User: The target is a bacterial lipid/polyisoprenoid-binding YceI-like domain-containing protein, and the binder is a nanobody. What is the site like?

Target sequence: MKFVAALIVTMGVSTAAMAQSVVMDVVLNPMGDFKGKTSDVKGQAVVNGDEVSAENIVVNLKSLKTGVELRDKHTQKHLETEKFPEAVLLSAKGKGGKGTGKIKIRGVEKDISGVYKVEGKTLKAKFKLKLSDFGIEDINYMGVGVEDEVTLAVTVPVK

Starting nanobody: QVQLVESGGGLVQAGGSLRLSCAASGFTFSGYAMAWFRRAPGKEREFVAAIRSEDGRTSYTDSVKGRFTISRDHAKNTVSLQMNSLRPEDTAVYYCAAFLPTLKIRRGDELDYWGQGTRVTVSA

Predicted structure:
């Protein structure tokens, strides 16, 4: 009885942690890509008829994982997470599967646009950012560098 | 301690083939991209080919596409460059390199490692 109950609780916690997420796809030219992932995301989208909106979706950047510990440290260093621990979608509006919004990363606010889909009680969105807009600069080193655009895939609950 | 050691260079006639090898030690390949660069006489070091650690996808500079093949052997911790249909303009010192992809790349950082190079000379 005790052993079965502990197993069930562990499985339930893991499933719940995947309900909210951000995946950041980074591509290094010519060859190098990785994903940064976190489920420490707070906030919700609101669906009103054929329109969606969101305010203050908050992502804990200190929890971002890339699959390699050294890379996690470098990612947090260049995002300056000690000074700017959160990325914030300040506002967003969408209709017909397309949306716009404003995001704040590393102390910088920028407009974004992208696509979304509502699936049951969740909203999934994809949009692109230019790293240079946020002061994250590529260094072209012997023909190797990071592509300026990164793709963000976001899953949040719908209120 | 990361070490990359190249071998397989030499003198070859145009149209010939060579296979370069790079033995890697002191790190796990997980997360690293492995690459070949070259430096021709009087020129800066340039990218030749790379192979991604996560999915094995490859990339090549345009001038070598269809002639060069990069491959990796995880069990032997080696990366190879098969060079076919060699041309005099392929003459260079070829360097093996390992990069940990990040948001920002810095020269001489703990994020990149280089071998000492192996010379390839292609005669007319």
């Amino acid at each position: 009885m005790k052993f079965v109950a502990a197993l069930i609780v562990t499985m339930g916690v893991s499933t719940a942690a995947m309900a909210q997420s951000v995946v950041m796809d980074v591509v290094l030219n010519p060859m190098g890509d990785f994903k940064g992932k976190t489920s420490d995301v707070k906030g919700q989208a609101v669906v009103n008829g054929d329109e969606v909106s969101a305010e203050n979706i908050v992502v804990n950047l200190k929890s971002l994982k890339t699959g390699v510990e050294l890379r996690d440290k470098h990612t947090q260093k260049h995002l300056e997470t000690e000074k700017f621990p959160e990325a914030v979608l300040l506002s967003a509006k969408g209709k017909g599967g397309k949306g716009t919004g404003k995001i704040k990363i590393r102390g910088v606010e920028k407009d974004i646009s992208g696509v979304y889909k509502v699936e049951g009680k969740t909203l999934k969105a994809k949009f692109k950012l230019k790293l240079s807009d946020f002061g994250i600069e590529d260094i072209n080193y012997m023909g190797v560098g990071v592509e300026d655009e990164v793709t963000l895939a976001v899953t949040v609950p719908v209120k | 301690q990361v070490q990359l050691v190249e071998s397989g260079g030499g003198l070859v006639q145009a149209g010939g083939s060579l296979r370069l090898s790079c033995a890697a030690s002191g790190f796990t390949f997980s997360g690293y991209a492995m690459a070949w660069f070259r430096r021709a006489p009087g020129k800066e070091r340039e990218f030749v080919a790379a192979i991604r650690s996560e999915d094995g996808r490859t990339s090549y500079t345009d001038s070598v596409k269809g002639r060069f093949t990069i491959s990796r052997d995880h069990a032997k911790n080696t990366v190879s460059l098969q060079m076919n249909s060699l041309r005099p303009e392929d003459t260079a010192v070829y360097y093996c390199a390992a990069f940990l992809p990040t948001l920002k790349i810095r020269r001489g950082d703990e994020l990149d490692y280089w071998g000492q190079g192996t010379r390839v000379t292609v005669s007319a």

Reply: The target offers strand residues including L28, M31 and D33, a helical stretch from L70 to L79, and a loop carrying Y141, M142 and V144. All structures and binding changes here are computed, not measured. Numbering runs sequentially along each chain, without an antibody scheme.

User: Round 1 is I105W, in the nanobody's CDR3. What happens?

Reply: I105 rests against target L28, Y141, V144 and G145. The predicted effect is positive, making this the current lead. Tryptophan trades target G145 for M31, and that added nonpolar contact may outweigh a lost salt bridge between binder R57 and target D33.

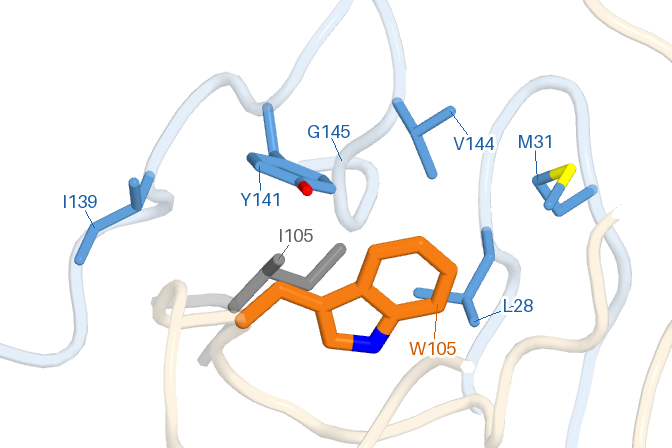
I105W near target L28, M31 and Y141, with the old side chain gray, the new one orange and target residues blue. These views use one predicted model apiece and draw its polar contacts as dashes; the discussion ignores those that don't recur across predictions.

User: What about F99W/L100W/R107K, all in CDR3?

Reply: F99 touches target M31, L100 meets target V68, L70 and R71, and R107 lies against target Y141. The predicted effect is strongly negative. No reliable pose emerges; two tryptophans may crowd the interface, but no mutation is isolated.

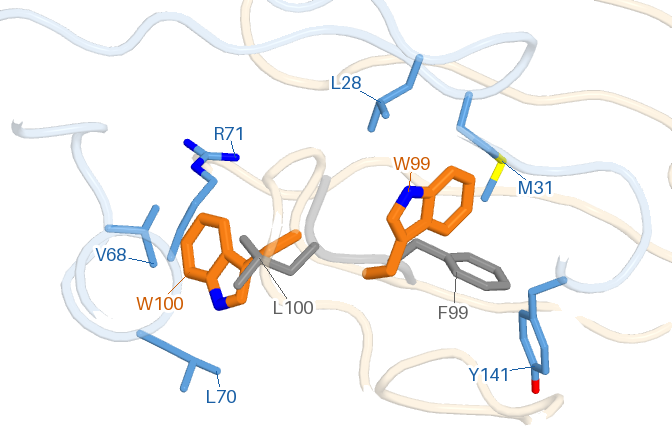
F99W/L100W laid onto the lead's pose, near target M31, L70 and Y141.

User: And G31Q/A33Y/L100Y?

Reply: In CDR1, G31 grazes target V68 and R71, and A33 grazes target M31; L100 sits against target V68, L70 and R71. This set has a strongly negative predicted effect. Its placement is uncertain, so excess bulk is only a guess.

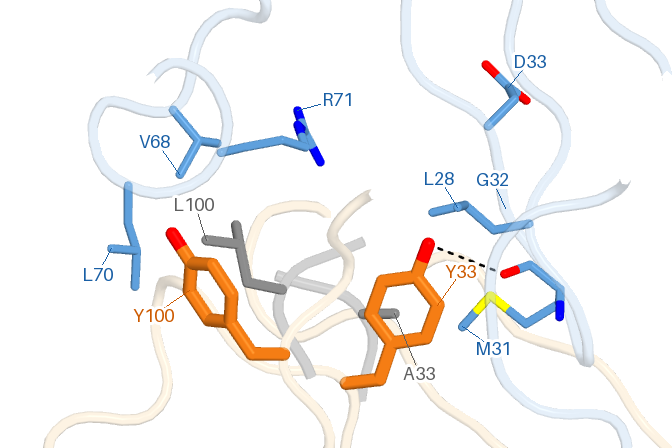
A33Y/L100Y near target M31, V68 and L70.

User: How does R107N/L111F fare in round 4?

Reply: Within CDR3, R107 contacts target Y141, and L111 contacts target L70 and H74. The predicted effect is negative. Without a dependable pose, contacts cannot explain why.

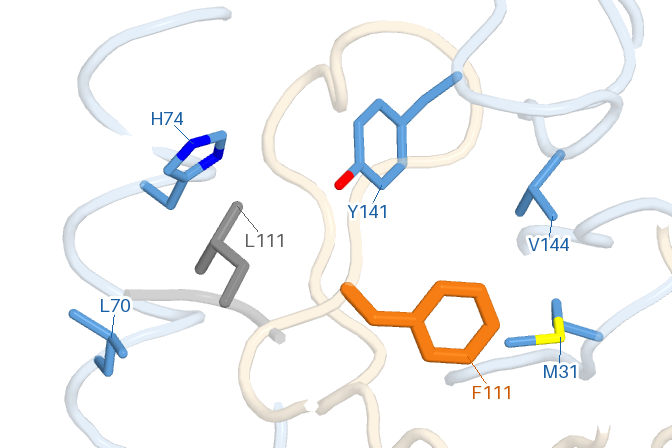
L111F laid onto the lead's pose, near target L70 and H74.

User: What does L103W do alone?

Reply: This CDR3 leucine nestles among target V26, F34, T75, L79 and L131. Replacing it has a negative predicted effect. The new contacts are unresolved, but this largely hydrophobic pocket may be too tight for tryptophan.

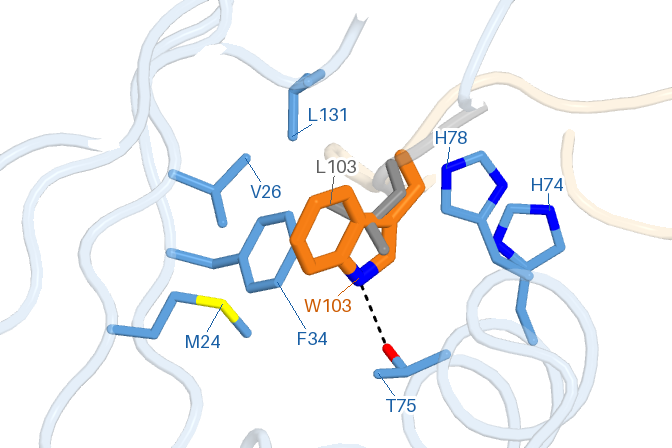
L103W near target V26, F34 and T75.

User: Round 6 changes consecutive CDR3 residues: P101Y/T102F/L103N.

Reply: P101 touches target L28, and its backbone hydrogen-bonds to target R71. T102 meets target R71 and H74, while L103 occupies its pocket. The predicted effect is strongly negative, with no trustworthy pose. Added rings or a buried polar amide could each be costly.

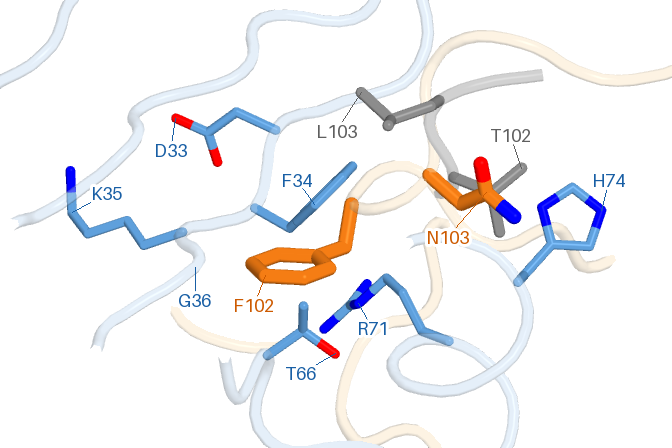
T102F/L103N laid onto the lead's pose, near target F34, R71 and H74.

User: And P101Y by itself?

Reply: Only the proline beside target L28 and R71 changes. The predicted effect is again strongly negative, so this mutation suffices for a large setback. Its pose is uncertain; perhaps the aromatic ring does not fit.

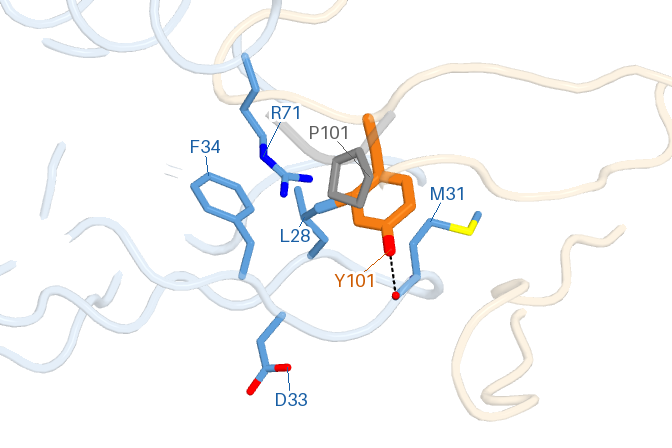
P101Y near target L28, F34 and R71.

User: Round 8 moves to CDR2 with R52Q.

Reply: R52 lies against target G32 and D33, forming a salt bridge with the latter. The predicted effect is positive, and R52Q joins I105W in the current lead. Glutamine keeps the target G32 contact and hydrogen-bonds to the D33 backbone, while binder R57 regains its salt bridge. One arginine may be enough for that aspartate.

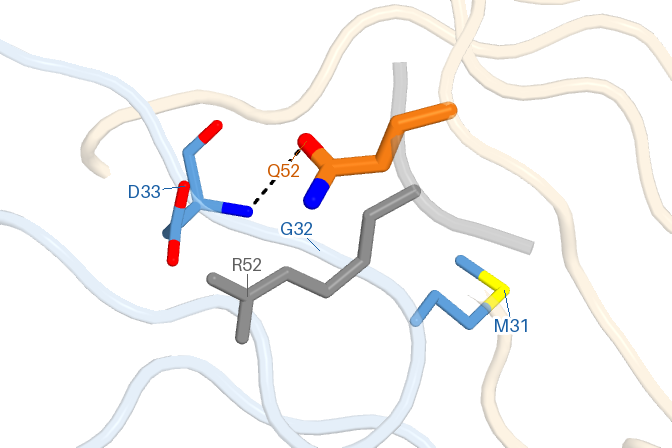
R52Q near target M31, G32 and D33.

User: What follows from G31Q/K104N?

Reply: G31 skims target V68 and R71. In CDR3, K104 touches target H78 and makes a backbone hydrogen bond to target H74. Here the predicted effect is negative. Q31 reaches target V68, and N104 keeps target H78 while bonding to the target E137 backbone. Losses elsewhere may outweigh this: binder F47 and S59 give up interactions with target M31, M142 and P30.

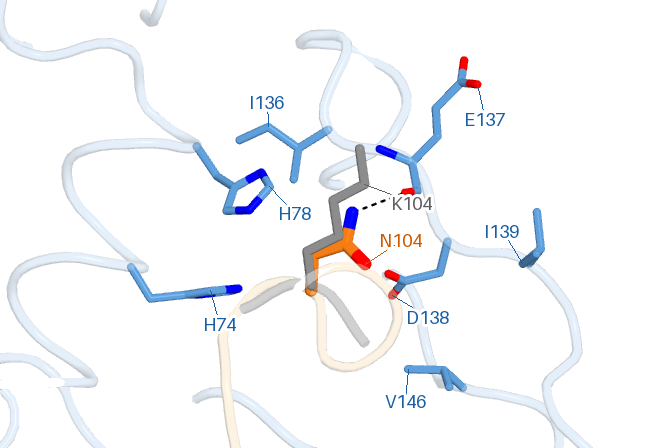
K104N near target H74, H78 and E137.

User: How about T102I/K104D?

Reply: T102 leans on target H74, and K104 engages target H74 and H78. The pair's predicted effect is strongly negative. I102 touches target R71 and H74, and D104 hydrogen-bonds to target H78, but binder W105 loses target L28. These contacts hardly explain the size of the drop; the charge reversal or missing hydroxyl might contribute.

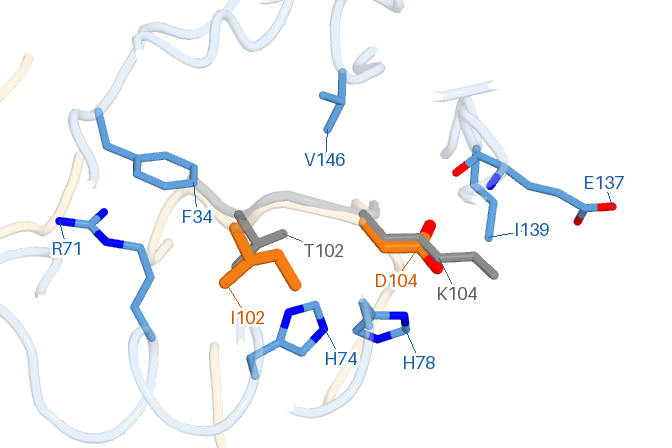
T102I/K104D near target R71, H74 and H78.

User: Round 11 is F99L/W105M.

Reply: Both aromatics now touch target L28 and M31, with W105 also reaching target Y141 and V144. The predicted effect comes out negative. L99 retains only target M31, and M105 makes merely glancing contacts, suggesting that the pair covers this hydrophobic patch less fully.

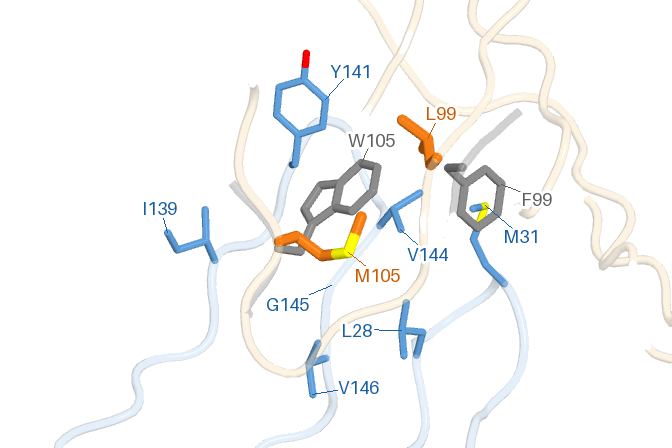
F99L/W105M near target L28, M31 and V144.

User: What about G31L/F99S/L111T?

Reply: G31 brushes target V68 and R71, F99 covers target L28 and M31, and L111 meets target L70 and H74. The predicted effect is strongly negative, and the nanobody shifts. L31 touches target V68 and S99 hydrogen-bonds to target Y141, but T111 scarcely reaches the helix. Losing two hydrophobic side chains plausibly loosens the fit.

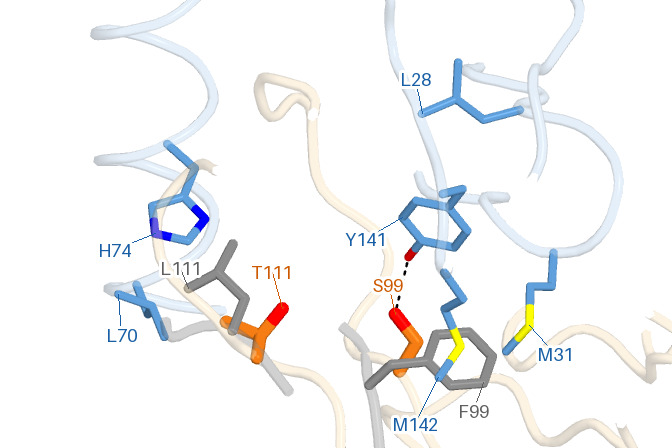
F99S/L111T near target M31, L70, H74 and Y141.

User: And T102S?

Reply: T102 rests on target H74. Removing its methyl group has a negative predicted effect. Serine only brushes its neighbors, binder W105 loses target L28, and binder F47 loses a backbone hydrogen bond with target M142. Threonine's branch may help seat the loop.

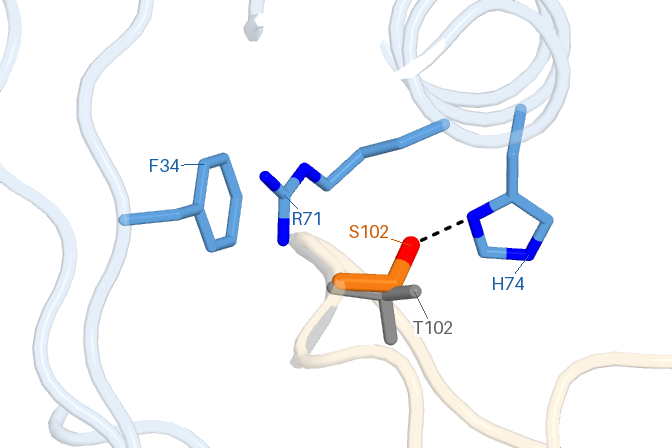
T102S near target F34, R71 and H74.

User: Round 14 combines P101L/W105Y/R107P.

Reply: P101 engages target L28 and R71, W105 spans target L28, M31, Y141 and V144, and R107 hydrogen-bonds to target Y141. The predicted effect is positive, so all three enter the current lead. L101 adds target M31 and G32, Y105 keeps target L28 and Y141, and P107 has no consistent contact. Binder A33 and A35 also settle against target M31. Better strand coverage may help, though no single mutation can take credit.

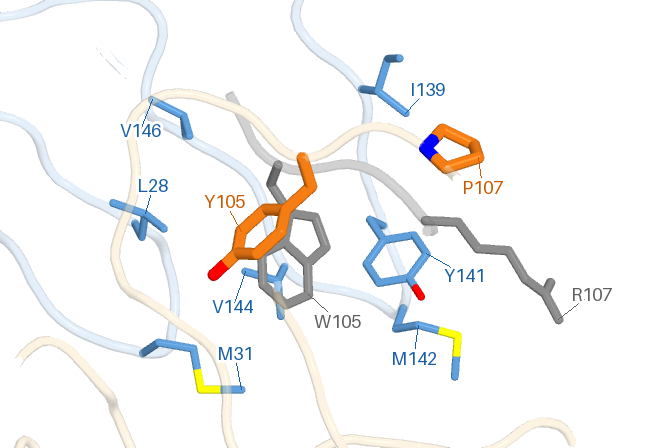
W105Y/R107P near target L28, Y141 and V144.

User: What does Y105I/D112T do?

Reply: Y105 touches target L28 and Y141, while D112, also in CDR3, hydrogen-bonds to that same target tyrosine. The predicted effect is strongly positive, and both mutations carry into the current lead. Isoleucine, the starting residue, adds target V144, and T112 touches target Y141 without the hydrogen bond. Binder Y32, L100 and L103 gain target L70, H74 and F34, respectively. Isoleucine may suit the altered loop, or removing a charge beside a hydrophobic patch may help.

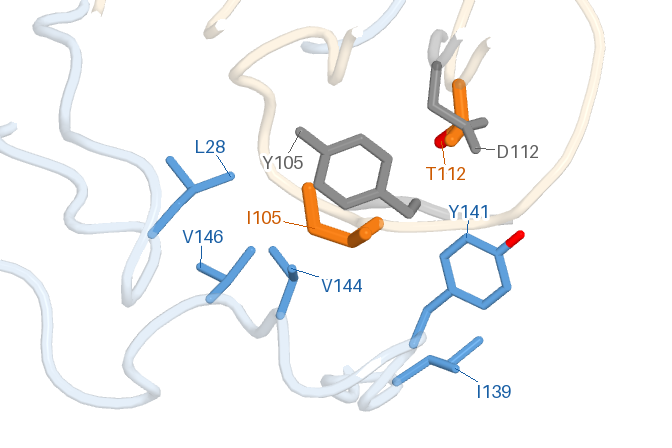
Y105I/D112T near target L28, Y141 and V144.

User: How does A33F/A35M/L100F compare?

Reply: Both CDR1 alanines touch target M31, and L100 lies on target L70 and H74. Its predicted effect is negative. F33 spreads over target L28 through M31, M35 reaches target V144, and F100 adds target R71. However, binder G31, Y32 and F37 lose interactions, so the added bulk may displace useful contacts.

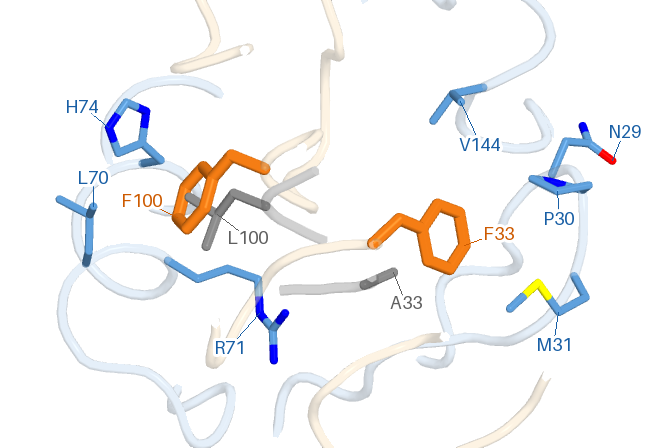
A33F/L100F near target P30, M31, L70 and H74.

User: Round 17 is Y32L/L100F/L103D.

Reply: Y32 in CDR1 shares target L70 with binder L100, while L103 sits among target V26, F34, T75, H78 and L79. The predicted effect is strongly negative. No convincing pose results; burying aspartate in a hydrophobic pocket is a plausible cause, but it is not isolated.

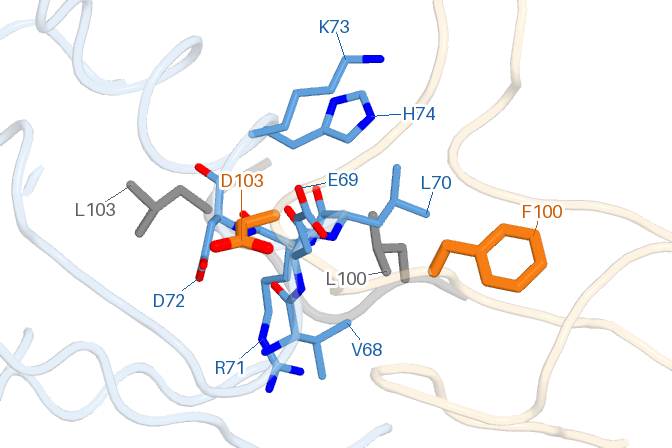
L100F/L103D laid onto the lead's pose, near target L70, R71 and H74.

User: And G31R?

Reply: The G31 backbone hydrogen-bonds to target R71. For this mutation, the predicted effect is negative. Arginine touches target V68 instead, while binder Y32, A33 and L100 lose target L70, M31 and H74, respectively. A side chain here may nudge CDR1 out of place.

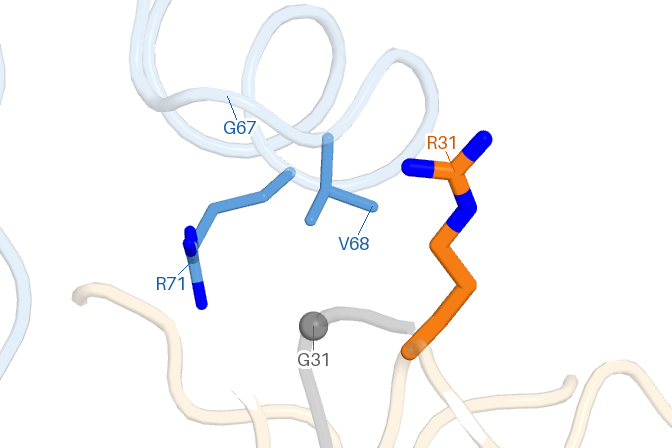
G31R near target G67, V68 and R71.

User: Which design ranks best overall?

Reply: The round 15 design does, with a strongly positive predicted effect relative to the start and a confidently modelled interface. It carries R52Q/P101L/R107P/D112T, with position 105 back at isoleucine.

Final nanobody: QVQLVESGGGLVQAGGSLRLSCAASGFTFSGYAMAWFRRAPGKEREFVAAIQSEDGRTSYTDSVKGRFTISRDHAKNTVSLQMNSLRPEDTAVYYCAAFLLTLKIRPGDELTYWGQGTRVTVSA

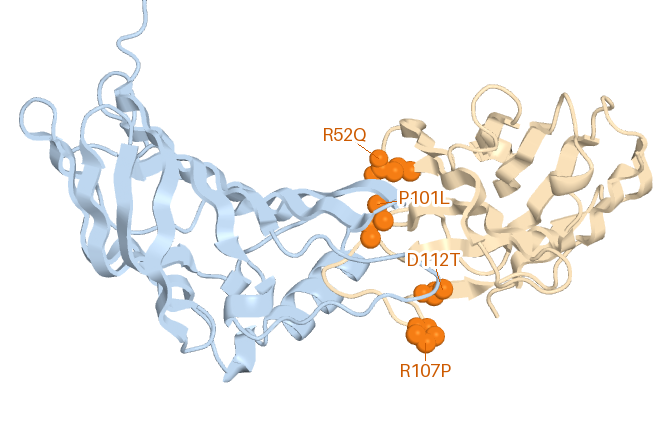
The final complex, with the target pale blue, the binder pale orange and side chains that differ from the start as orange spheres.

User: What does this target want from a binder?

Reply: The predictions favor a largely hydrophobic CDR3 with moderately sized side chains: L103 in the pocket by target V26 and F34, L101 and I105 against target L28, and L100 and L111 along the helix. Aromatic F99, with P107 and uncharged T112, meets target Y141, while framework F37, F47 and W114 together cover target M31 and M142.

They also favor polar partners around that core: Q52 for the backbone of target D33, R57 for its charge, E54 and E110 for target R71 and K73, and branched T102 bonding to target T75, with K104 beside target H78.

They argue for keeping binder positions 31, 33 and 35 small, and against tyrosine at 101, serine at 102 and tryptophan at 103. Aromatics at 100, polar residues at 99 or 103, and aspartate at 104 also look unfavorable, though that evidence comes only from combined mutations.